Interviewer: The target is an ABM domain-containing protein from Gammaproteobacteria: MSNNTLSIIAVLKAKTGQRDNLKSALQALIVPTRKEDGCLDYALFQLQETPDVFYVRESWKGQEALDAHIALPHFQAFVEQMDSLLAEPLQLIRLTAVEP

The starting antibody Fv, numbered sequentially along its heavy (HC) and light (LC) chains, is: VH: EVQLVQSGAEVKKPGSSVKVSCKASGYTTNIVYFSWVRQAPGQGLEWMGEIYLFDDTTYYAQKFQGRVTITADESTSTAYMELSSLRSEDTAVYYCARRPWYNFFLEYWGQGTLVTVSS VL: NFMLTQPHSVSESPGKTVTISCTRSSGSIDDNSVQWYQQRPGSAPTTVIYRNNKRASGVPDRFSGSIDSSSNSASLTISGLKTEDEADYYCQSYDASGFALVFGGGTKLTVL

Backbone model:
């Protein structure tokens, strides 16, 4: 495990009636994000029992890589939609990798 | 309502250091940056650096690299800026400001702290 | 590293329209959003425009922001100018290569 690796889960909850729009907006991030040099892992999940809720599992080479990601056009296009799509502020959960 | 309250004005001698505090109250979260911006008399705004409260990641403007240290205490939502080796040209109002991690605009501003450096 | 250049001062009469420019020296103005701050004498800055063209809460509709890619610049436009609009105005953007916020030099608006 690298000391610089940043592992996070982003938690996003759709407003009532916005589930499919949020899903589409998050799907649009996947391919461009995976092409970023600093991105080590990026995967979108929808919770089975609470399908208005989405998790993004992310790993980055470090905070600078995440900051570079945030500044890119594909992420800022999502930021423009956040107020209309999200029921509550986006959460970030910081993770420590647990090795075998 | 979010408010940023800074420590009071300071008078310092050349060669000394100053540490200014900035405490957030109201709605608080740790996925924010605290920026420090100074303004010398009659001059414009000059970004000094910022700290990410989430993990203490810091960024400094190149001009201040080596003289400024920005720290934070997540438990109190308080950021600190320390400027060392003070000179008369460091006389300025020092502002703290806060932005969400995903925004590049400074949403909330403190009242400013006047630091006067004179012999 | 880029600079944002603003006119030092602008003036206009009440009721008229003023435009304050903000020109990026290198790289594209489109690379990152532009913000605008108002600062009245003796006060901290306040946000008036964020993300190029969005008004902050409580900012009147007569304030607007725009981007002109061909001139590599942003503009703050204040229509129906009022004496209370007399202030300093700063543009600001982000330098992704240096992980730094960048301010323009500021523009003093005088309402005559």
């Amino acid at each position: 495990m690298s000391n610089n690796t940043l592992s996070i889960i982003a938690v996003l909850k759709a407003k009532t009636g916005q589930r499919d729009n949020l899903k589409s907006a998050l799907q649009a991030l996947i391919v461009p994000t995976r092409k970023e040099d600093g991105c080590l892992d990026y995967a979108l999940f929808q919770l089975q029992e609470t399908p208005d809720v989405f998790y993004v599992r992310e790993s980055w080479k470090g905070q600078e890589a995440l900051d570079a990601h945030i500044a890119l056009p594909h992420f800022q296009a999502f930021v423009e939609q956040m107020d209309s799509l999200l029921a509550e502020p986006l959460q970030l959960i910081r993770l420590t990798a647990v090795e075998p | 309502e979010v408010q940023l309250v800074q420590s009071g004005a300071e008078v310092k001698k050349p060669g000394s250091s100053v540490k200014v505090s900035c405490k957030a109250s109201g709605y608080t979260t740790n996925i924010v940056y605290f920026s420090w911006v100074r303004q010398a008399p009659g001059q414009g705004l000059e970004w000094m650096g910022e700290i990410y409260l989430f993990d203490d990641t810091t960024y400094y403007a190149q001009k201040f690299q080596g003289r400024v240290t920005i720290t934070a205490d997540e438990s109190t939502s308080t950021a600190y800026m320390e400027l060392s080796s003070l000179r008369s040209e460091d006389t300025a109002v020092y502002y703290c400001a806060r932005r969400p991690w995903y925004n590049f605009f400074l949403e909330y501003w403190g009242q400013g702290t006047l630091v006067t450096v004179s012999s | 590293n880029f600079m944002l250049t603003q006119p030092h001062s602008v003036s206009e009469s009440p009721g008229k329209t003023v435009t304050i420019s903000c020109t990026r020296s290198s790289g594209s103005i489109d690379d990152n959003s532009v913000q605008w701050y108002q600062q009245r004498p003796g006060s901290a800055p306040t946000t008036v425009i964020y993300r190029n063209n969005k008004r902050a809460s409580g900012v009147p509709d007569r304030f607007s922001g725009s981007i002109d890619s061909s001139s590599n610049s942003a503009s703050l436009t204040i229509s129906g100018l009022k004496t209370e609009d007399e202030a300093d105005y700063y543009c600001q953007s982000y330098d992704a290569s240096g992980f730094a916020l960048v301010f323009g030099g500021g523009t003093k608006l005088t309402v005559l």

Designer: Every structure and binding outcome here comes from prediction, and none has been measured.

Interviewer: The first round is LC Y94H/F99Y. LC Tyr94 rests on target Ala71, and LC Phe99 on target Glu64 and Asp67. What happens?

Designer: Computed binding goes down sharply. No reliable pose emerges, so contacts cannot explain why. Both replacements add polarity, which may disturb the packing on this helix.

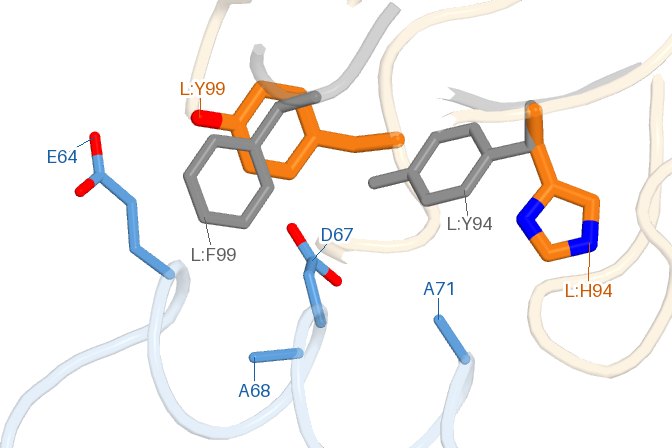
LC Y94H/F99Y is overlaid on the parent pose near target Glu64, Asp67 and Ala71, with old side chains gray, new ones orange and target residues blue. Here and below, any dashes link polar atoms that lie close in one sampled model; the text counts only contacts that most of the models share.

Interviewer: What about HC Y59R with LC R51I? HC Tyr59 touches target Glu64 and hydrogen-bonds to Asp67, while LC Arg51 meets target Glu80.

Designer: The pair is predicted to weaken binding. The pose is uncertain, though losing a positive charge beside Glu80 could contribute.

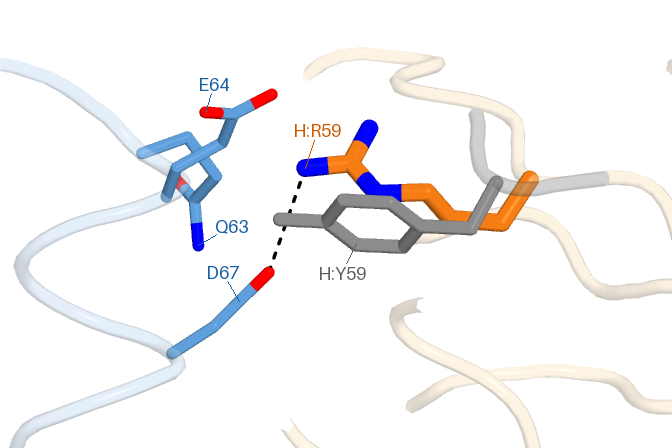
HC Y59R is shown with target Gln63, Glu64 and Asp67.

Interviewer: HC Y59F/Y102F removes two hydroxyls. HC Tyr59 bonds to target Asp67, and HC Tyr102 lies against target Val79 and Met82, its backbone bonding to Gln76.

Designer: Computed binding falls, with no dependable placement. Phenylalanine cannot keep the side-chain bond to Asp67, a plausible cost, but either replacement could be responsible.

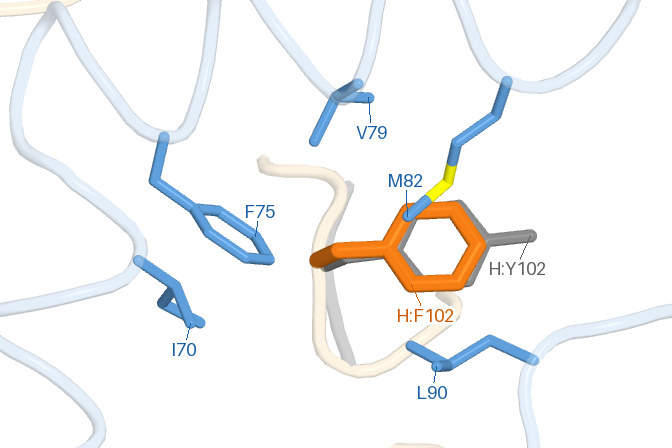
HC Y102F appears beside target Val79, Met82 and Leu90.

Interviewer: And LC R51P/Y94R, replacing the arginine against target Glu80 and the tyrosine against target Ala71?

Designer: That is predicted to weaken binding greatly, and the geometry is unresolved. Proline may distort its loop, and arginine may suit the small nonpolar alanine poorly.

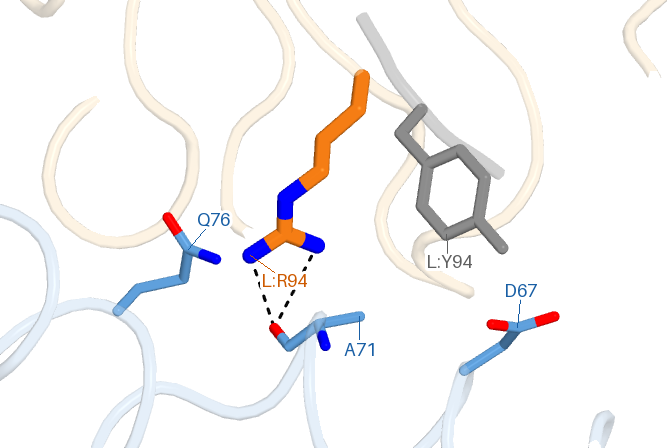
LC Y94R is drawn with target Asp67, Ala71 and Gln76.

Interviewer: HC Y59F with LC Y94D changes the tyrosines that meet target Asp67 and Ala71, respectively.

Designer: Computed binding drops steeply. Without a trustworthy pose, I can only suggest that a lost hydrogen bond and a new carboxylate near an acidic helix are unfavorable.

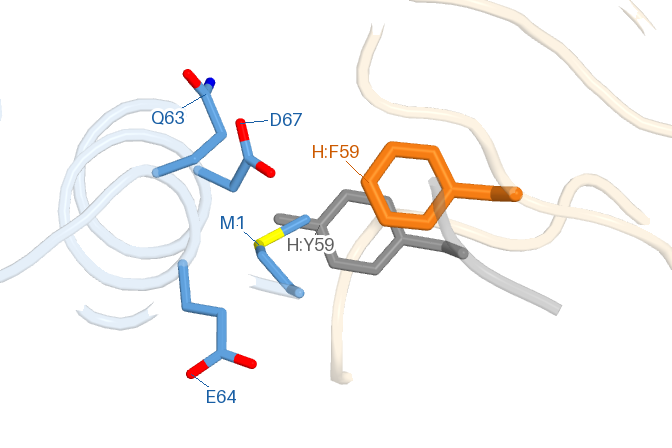
HC Y59F is shown near target Gln63, Glu64 and Asp67.

Interviewer: How does HC T57R/F104I fare? HC Thr57 touches target Gln63, and HC Phe104 covers target Ile70, Ala71 and Gln76.

Designer: It is predicted to weaken binding considerably, so the start remains the parent sequence. The new contacts are unclear. A long arginine or a branched isoleucine might fit badly against the helices.

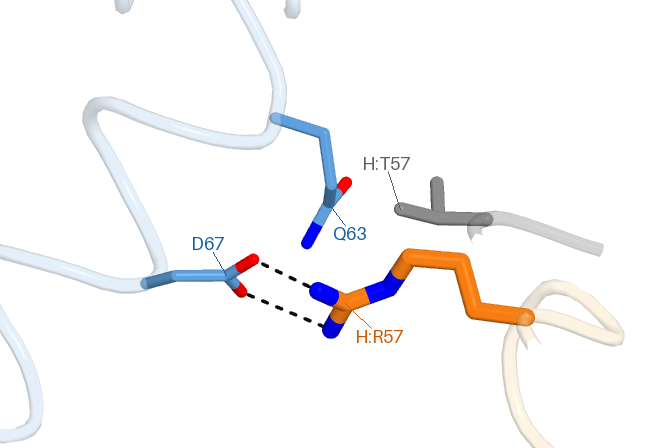
HC T57R appears with target Gln63 and Asp67.

Interviewer: HC Y52F/F54W sits in CDR-H2, where Tyr52 contacts target Gln63 and the phenylalanine lies on target strand residues Leu92 and Arg94.

Designer: Computed binding goes up markedly, and this becomes the parent sequence. HC Phe52 still touches Gln63. HC Trp54 keeps both strand contacts, reaches target Leu6 and Ile8, and hydrogen-bonds to the Leu92 backbone. HC Trp101 also trades target Phe75 for Leu66. The larger indole probably helps by covering more nonpolar surface, although this round does not separate the replacements.

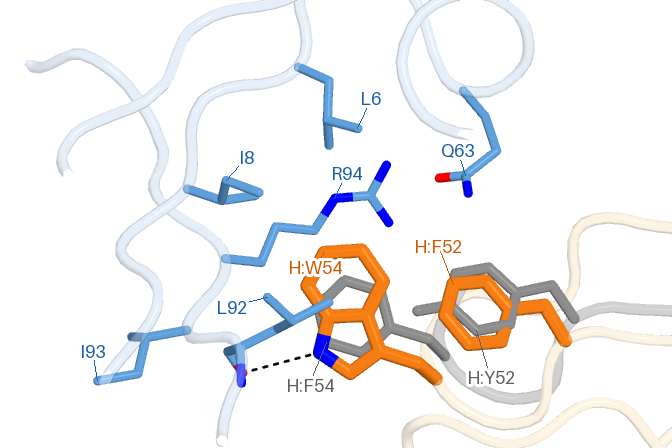
HC Y52F/F54W is shown among target Leu6, Ile8, Gln63, Leu92 and Arg94.

Interviewer: Next is HC Y27H/Y59T. HC Tyr27 only grazes target Pro89, while HC Tyr59 leans on and bonds to target Asp67.

Designer: Computed binding goes down. Neither new residue holds a steady contact, though HC Trp101 regains target Phe75. Threonine is probably too short to reach Asp67.

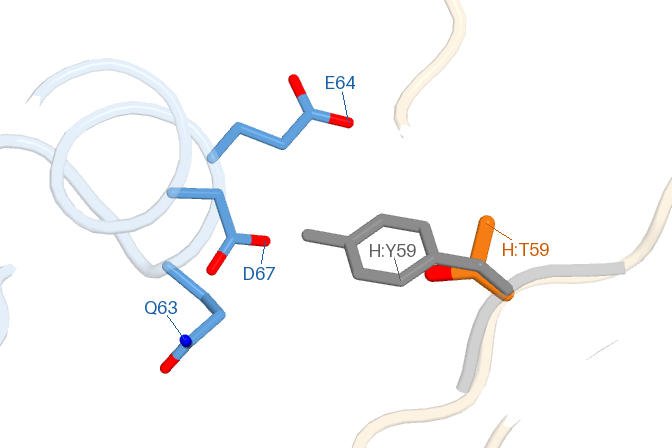
HC Y59T is drawn beside target Gln63, Glu64 and Asp67.

Interviewer: Suppose those same tyrosines, by target Pro89 and Asp67, undergo HC Y27V/Y59R.

Designer: Predicted binding is about the same, and the parent sequence stays. HC Val27 has no stable contact, but HC Arg59 forms a salt bridge with Asp67. That may offset losses elsewhere, including the bridge from HC Asp55 to target Arg94.

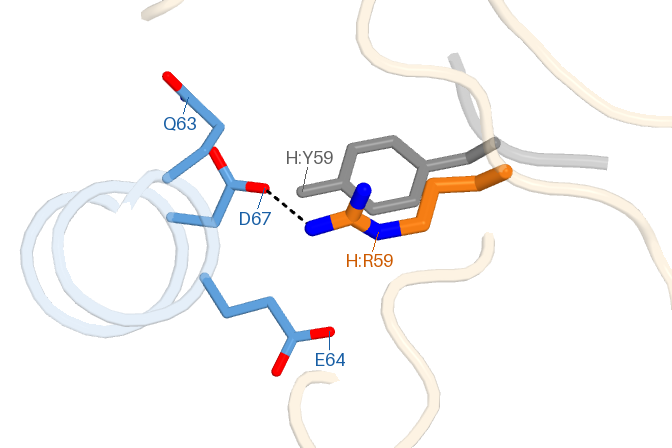
HC Y59R appears alongside target Gln63, Glu64 and Asp67.

Interviewer: What of HC I31L/W101F? HC Ile31 touches target Leu92. HC Trp101, in CDR-H3, sits among target Leu66, Ile70, Leu90 and Leu92 and bonds to Asp67.

Designer: The pair is predicted to strengthen binding and is carried forward. HC Leu31 adds target Gln91. HC Phe101 keeps Ile70, Leu90 and Leu92 but gives up Leu66 and the hydrogen bond, and the HC Asp55 salt bridge goes too. Those losses leave the gain hard to explain, though the smaller ring may fit this hydrophobic patch more comfortably.

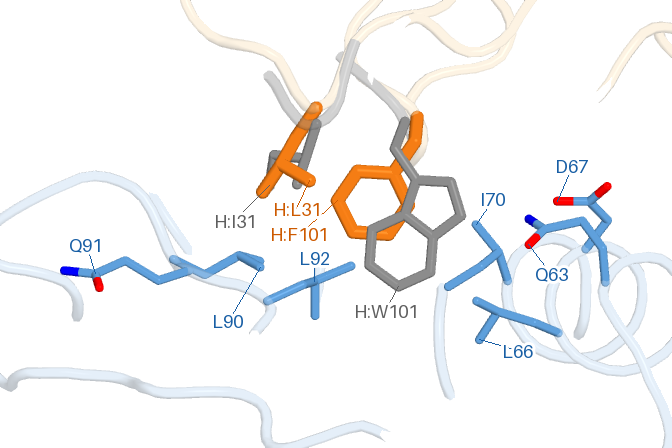
HC I31L/W101F is shown with target Ile70, Leu90, Gln91 and Leu92.

Interviewer: HC F101W with LC F99H then replaces two phenylalanines, the first on target Ile70, Leu90 and Leu92, the second on target Glu64 and Asp67.

Designer: There is a large fall in computed binding. HC Trp101 touches the same residues, but LC His99 loses Asp67, HC Tyr59 loses Glu64, and HC Tyr102 loses Leu90. Histidine may cover the helix less well, though the tryptophan could share the blame.

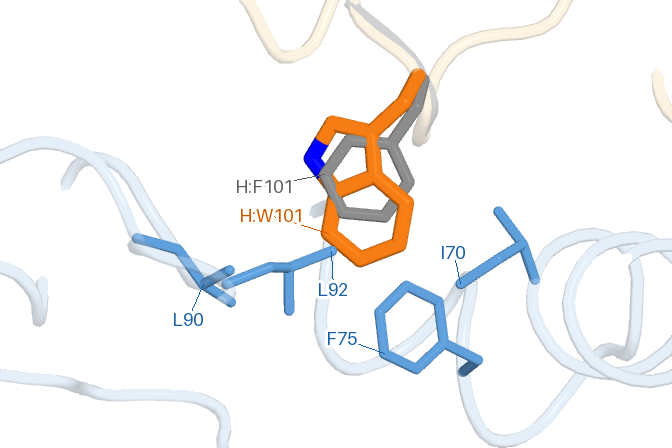
HC F101W is drawn among target Ile70, Phe75, Leu90 and Leu92.

Interviewer: And HC T57H/F104Q? The threonine meets target Gln63, and the phenylalanine spans target Ile70, Ala71 and Gln76.

Designer: Computed binding hardly moves, so neither is kept. HC His57 still meets Gln63, while HC Gln104 retains only Gln76. Compensation may come from LC Asn32 bonding to the Ala71 backbone and LC Phe99 reaching target Ala68.

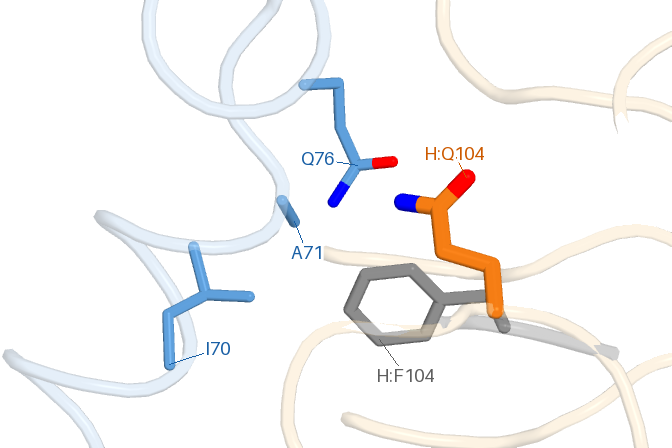
HC F104Q appears with target Ile70, Ala71 and Gln76.

Interviewer: HC L31M/Y59D replaces the leucine on target Gln91 and Leu92 and the tyrosine on target Glu64 and Asp67.

Designer: This is predicted to weaken binding. HC Met31 keeps only Leu92, and HC Asp59 puts a negative charge close to Asp67. Repulsion is a likely contributor, even though HC Trp54 gains a bond to the Leu92 backbone.

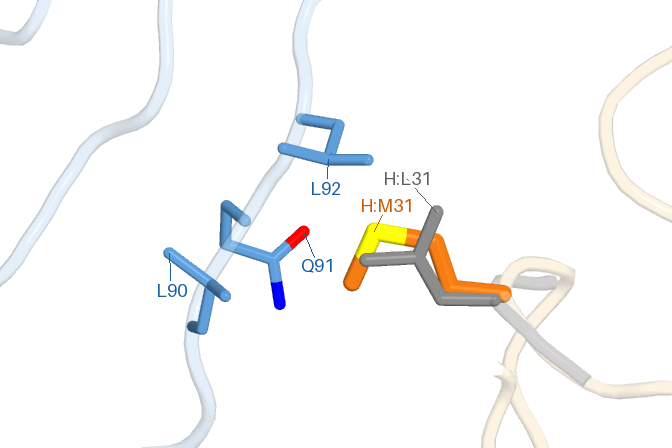
HC L31M is shown beside target Leu90, Gln91 and Leu92.

Interviewer: What if the rings swap, in HC W54F/F101W? HC Trp54 lies on target Ile8, Leu92 and Arg94, and HC Phe101 on target Ile70, Leu90 and Leu92.

Designer: Computed binding declines. Both positions keep their partners, and HC Trp101 even adds target Leu66, so the contacts do not account for it. Ring size may matter at each site.

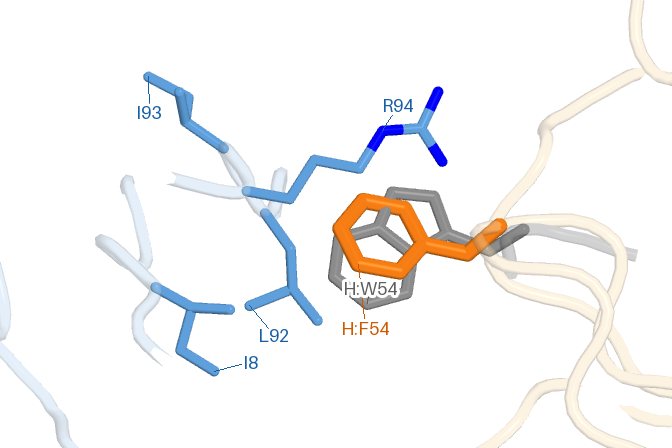
HC W54F is drawn with target Ile8, Leu92 and Arg94.

Interviewer: HC T57S/F104L revisits the threonine at target Gln63 and the ring over target Ile70, Ala71 and Gln76.

Designer: Predicted binding is essentially unchanged, and the parent sequence stands. HC Ser57 just brushes Gln63, and HC Leu104 loses Ile70. Again LC Asn32 bonds to the Ala71 backbone and LC Phe99 reaches target Ala68, perhaps making up the difference.

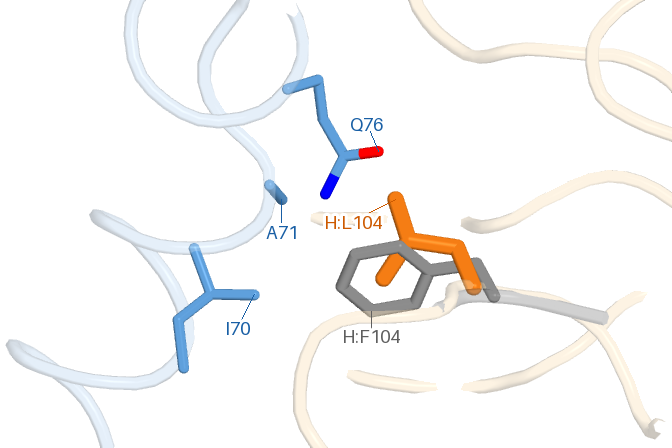
HC F104L appears near target Ile70, Ala71 and Gln76.

Interviewer: How about HC D55N with LC N32Q? HC Asp55 now only skims target Gln63 and Arg94, as LC Asn32 does target Ala71.

Designer: Computed binding rises, and both enter the parent sequence. HC Asn55 and HC Tyr33 each gain a hydrogen bond to Gln63, while LC Gln32 stays marginal. With the salt bridge already absent, a neutral amide may serve better at HC 55, though its effect is not isolated.

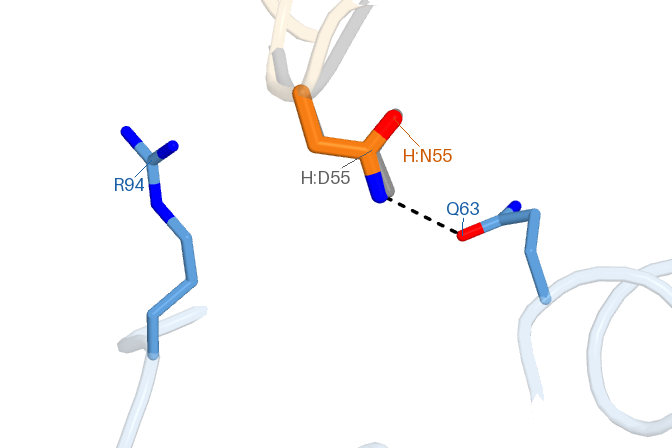
HC D55N is shown with target Gln63 and Arg94.

Interviewer: HC L31I with LC Y94F alters the leucine on target Leu92 and the tyrosine on target Ala71.

Designer: Together they are predicted to weaken binding. HC Ile31 adds target Leu90, but LC Phe94 scarcely reaches Ala71. HC Tyr33 loses its bond to target Gln63, HC Phe52 its contact there, and HC Tyr59 its contact with target Glu64, suggesting a looser fit along that helix.

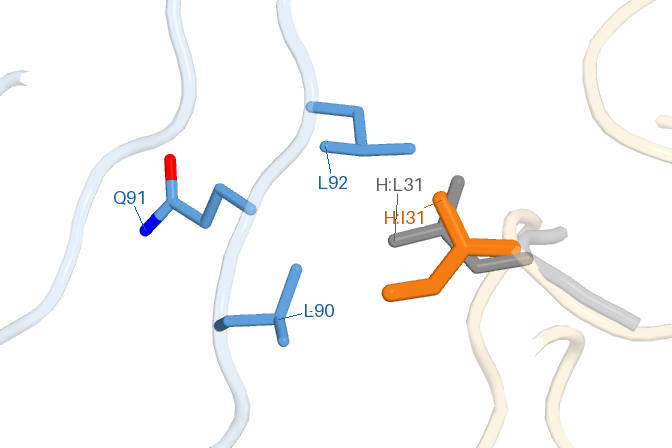
HC L31I is drawn near target Leu90, Gln91 and Leu92.

Interviewer: And HC Y102D with LC F99S? HC Tyr102 covers target Val79, Met82 and Leu90, and LC Phe99 covers target Glu64 and Asp67.

Designer: Computed binding goes down a long way. HC Asp102 keeps only the backbone bond to target Gln76, and LC Ser99 makes no lasting contact. Losing both rings probably outweighs the new polar links from LC Arg51 to target Gln76 and Glu80.

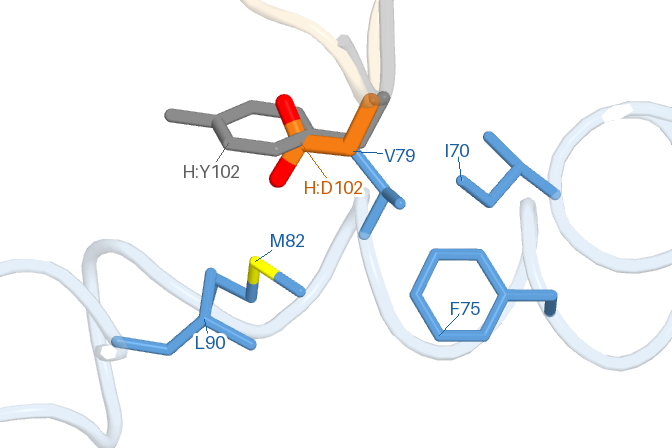
HC Y102D appears among target Val79, Met82 and Leu90.

Interviewer: Which design comes out best overall?

Designer: The one carrying HC I31L/Y52F/F54W/D55N/W101F and LC N32Q, predicted to bind far more strongly than the start, with a confidently modelled interface: VH: EVQLVQSGAEVKKPGSSVKVSCKASGYTTNLVYFSWVRQAPGQGLEWMGEIFLWNDTTYYAQKFQGRVTITADESTSTAYMELSSLRSEDTAVYYCARRPFYNFFLEYWGQGTLVTVSS VL: NFMLTQPHSVSESPGKTVTISCTRSSGSIDDQSVQWYQQRPGSAPTTVIYRNNKRASGVPDRFSGSIDSSSNSASLTISGLKTEDEADYYCQSYDASGFALVFGGGTKLTVL

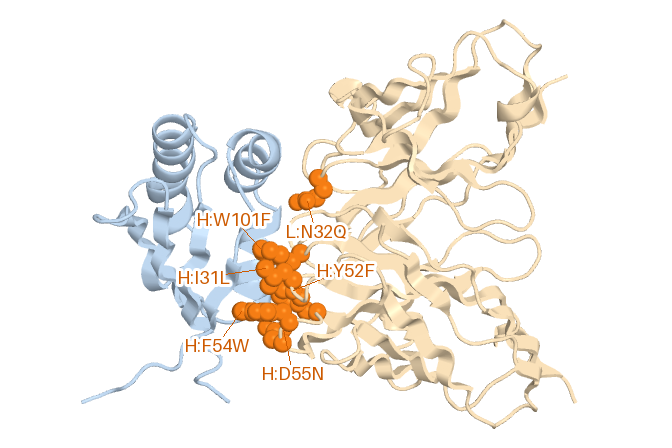
The final complex shows the target in pale blue and the binder in pale orange, with side chains that differ from the start as orange spheres.

Interviewer: So what does this target want from a binder?

Designer: Replacements came in pairs, so individual preferences are inferences. The predictions favor hydrophobic cover for the target's strands and neighboring helices: tryptophan at HC 54 over Leu6, Ile8, Leu92 and Arg94, leucine at HC 31 on Leu92, phenylalanine at HC 101 among Ile70, Leu90 and Leu92, and tyrosine at HC 102 on Val79 and Met82.

They also favor hydrogen bonds to target Gln63 and Asp67, supplied by HC Tyr33, Asn55 and Tyr59. Arginine at HC 59 is tolerated in one pairing but not another. On the light chain, they favor keeping Tyr94 and Phe99 against the helix, and Arg51 by target Glu80. HC 57 and 104 are more forgiving, accepting histidine with glutamine or serine with leucine, though not arginine with isoleucine.

The predictions argue against acid beside target Asp67, side chains at HC 59 that cannot bond to it, and small polar or charged residues in place of the rings at HC 102, LC 94 and LC 99.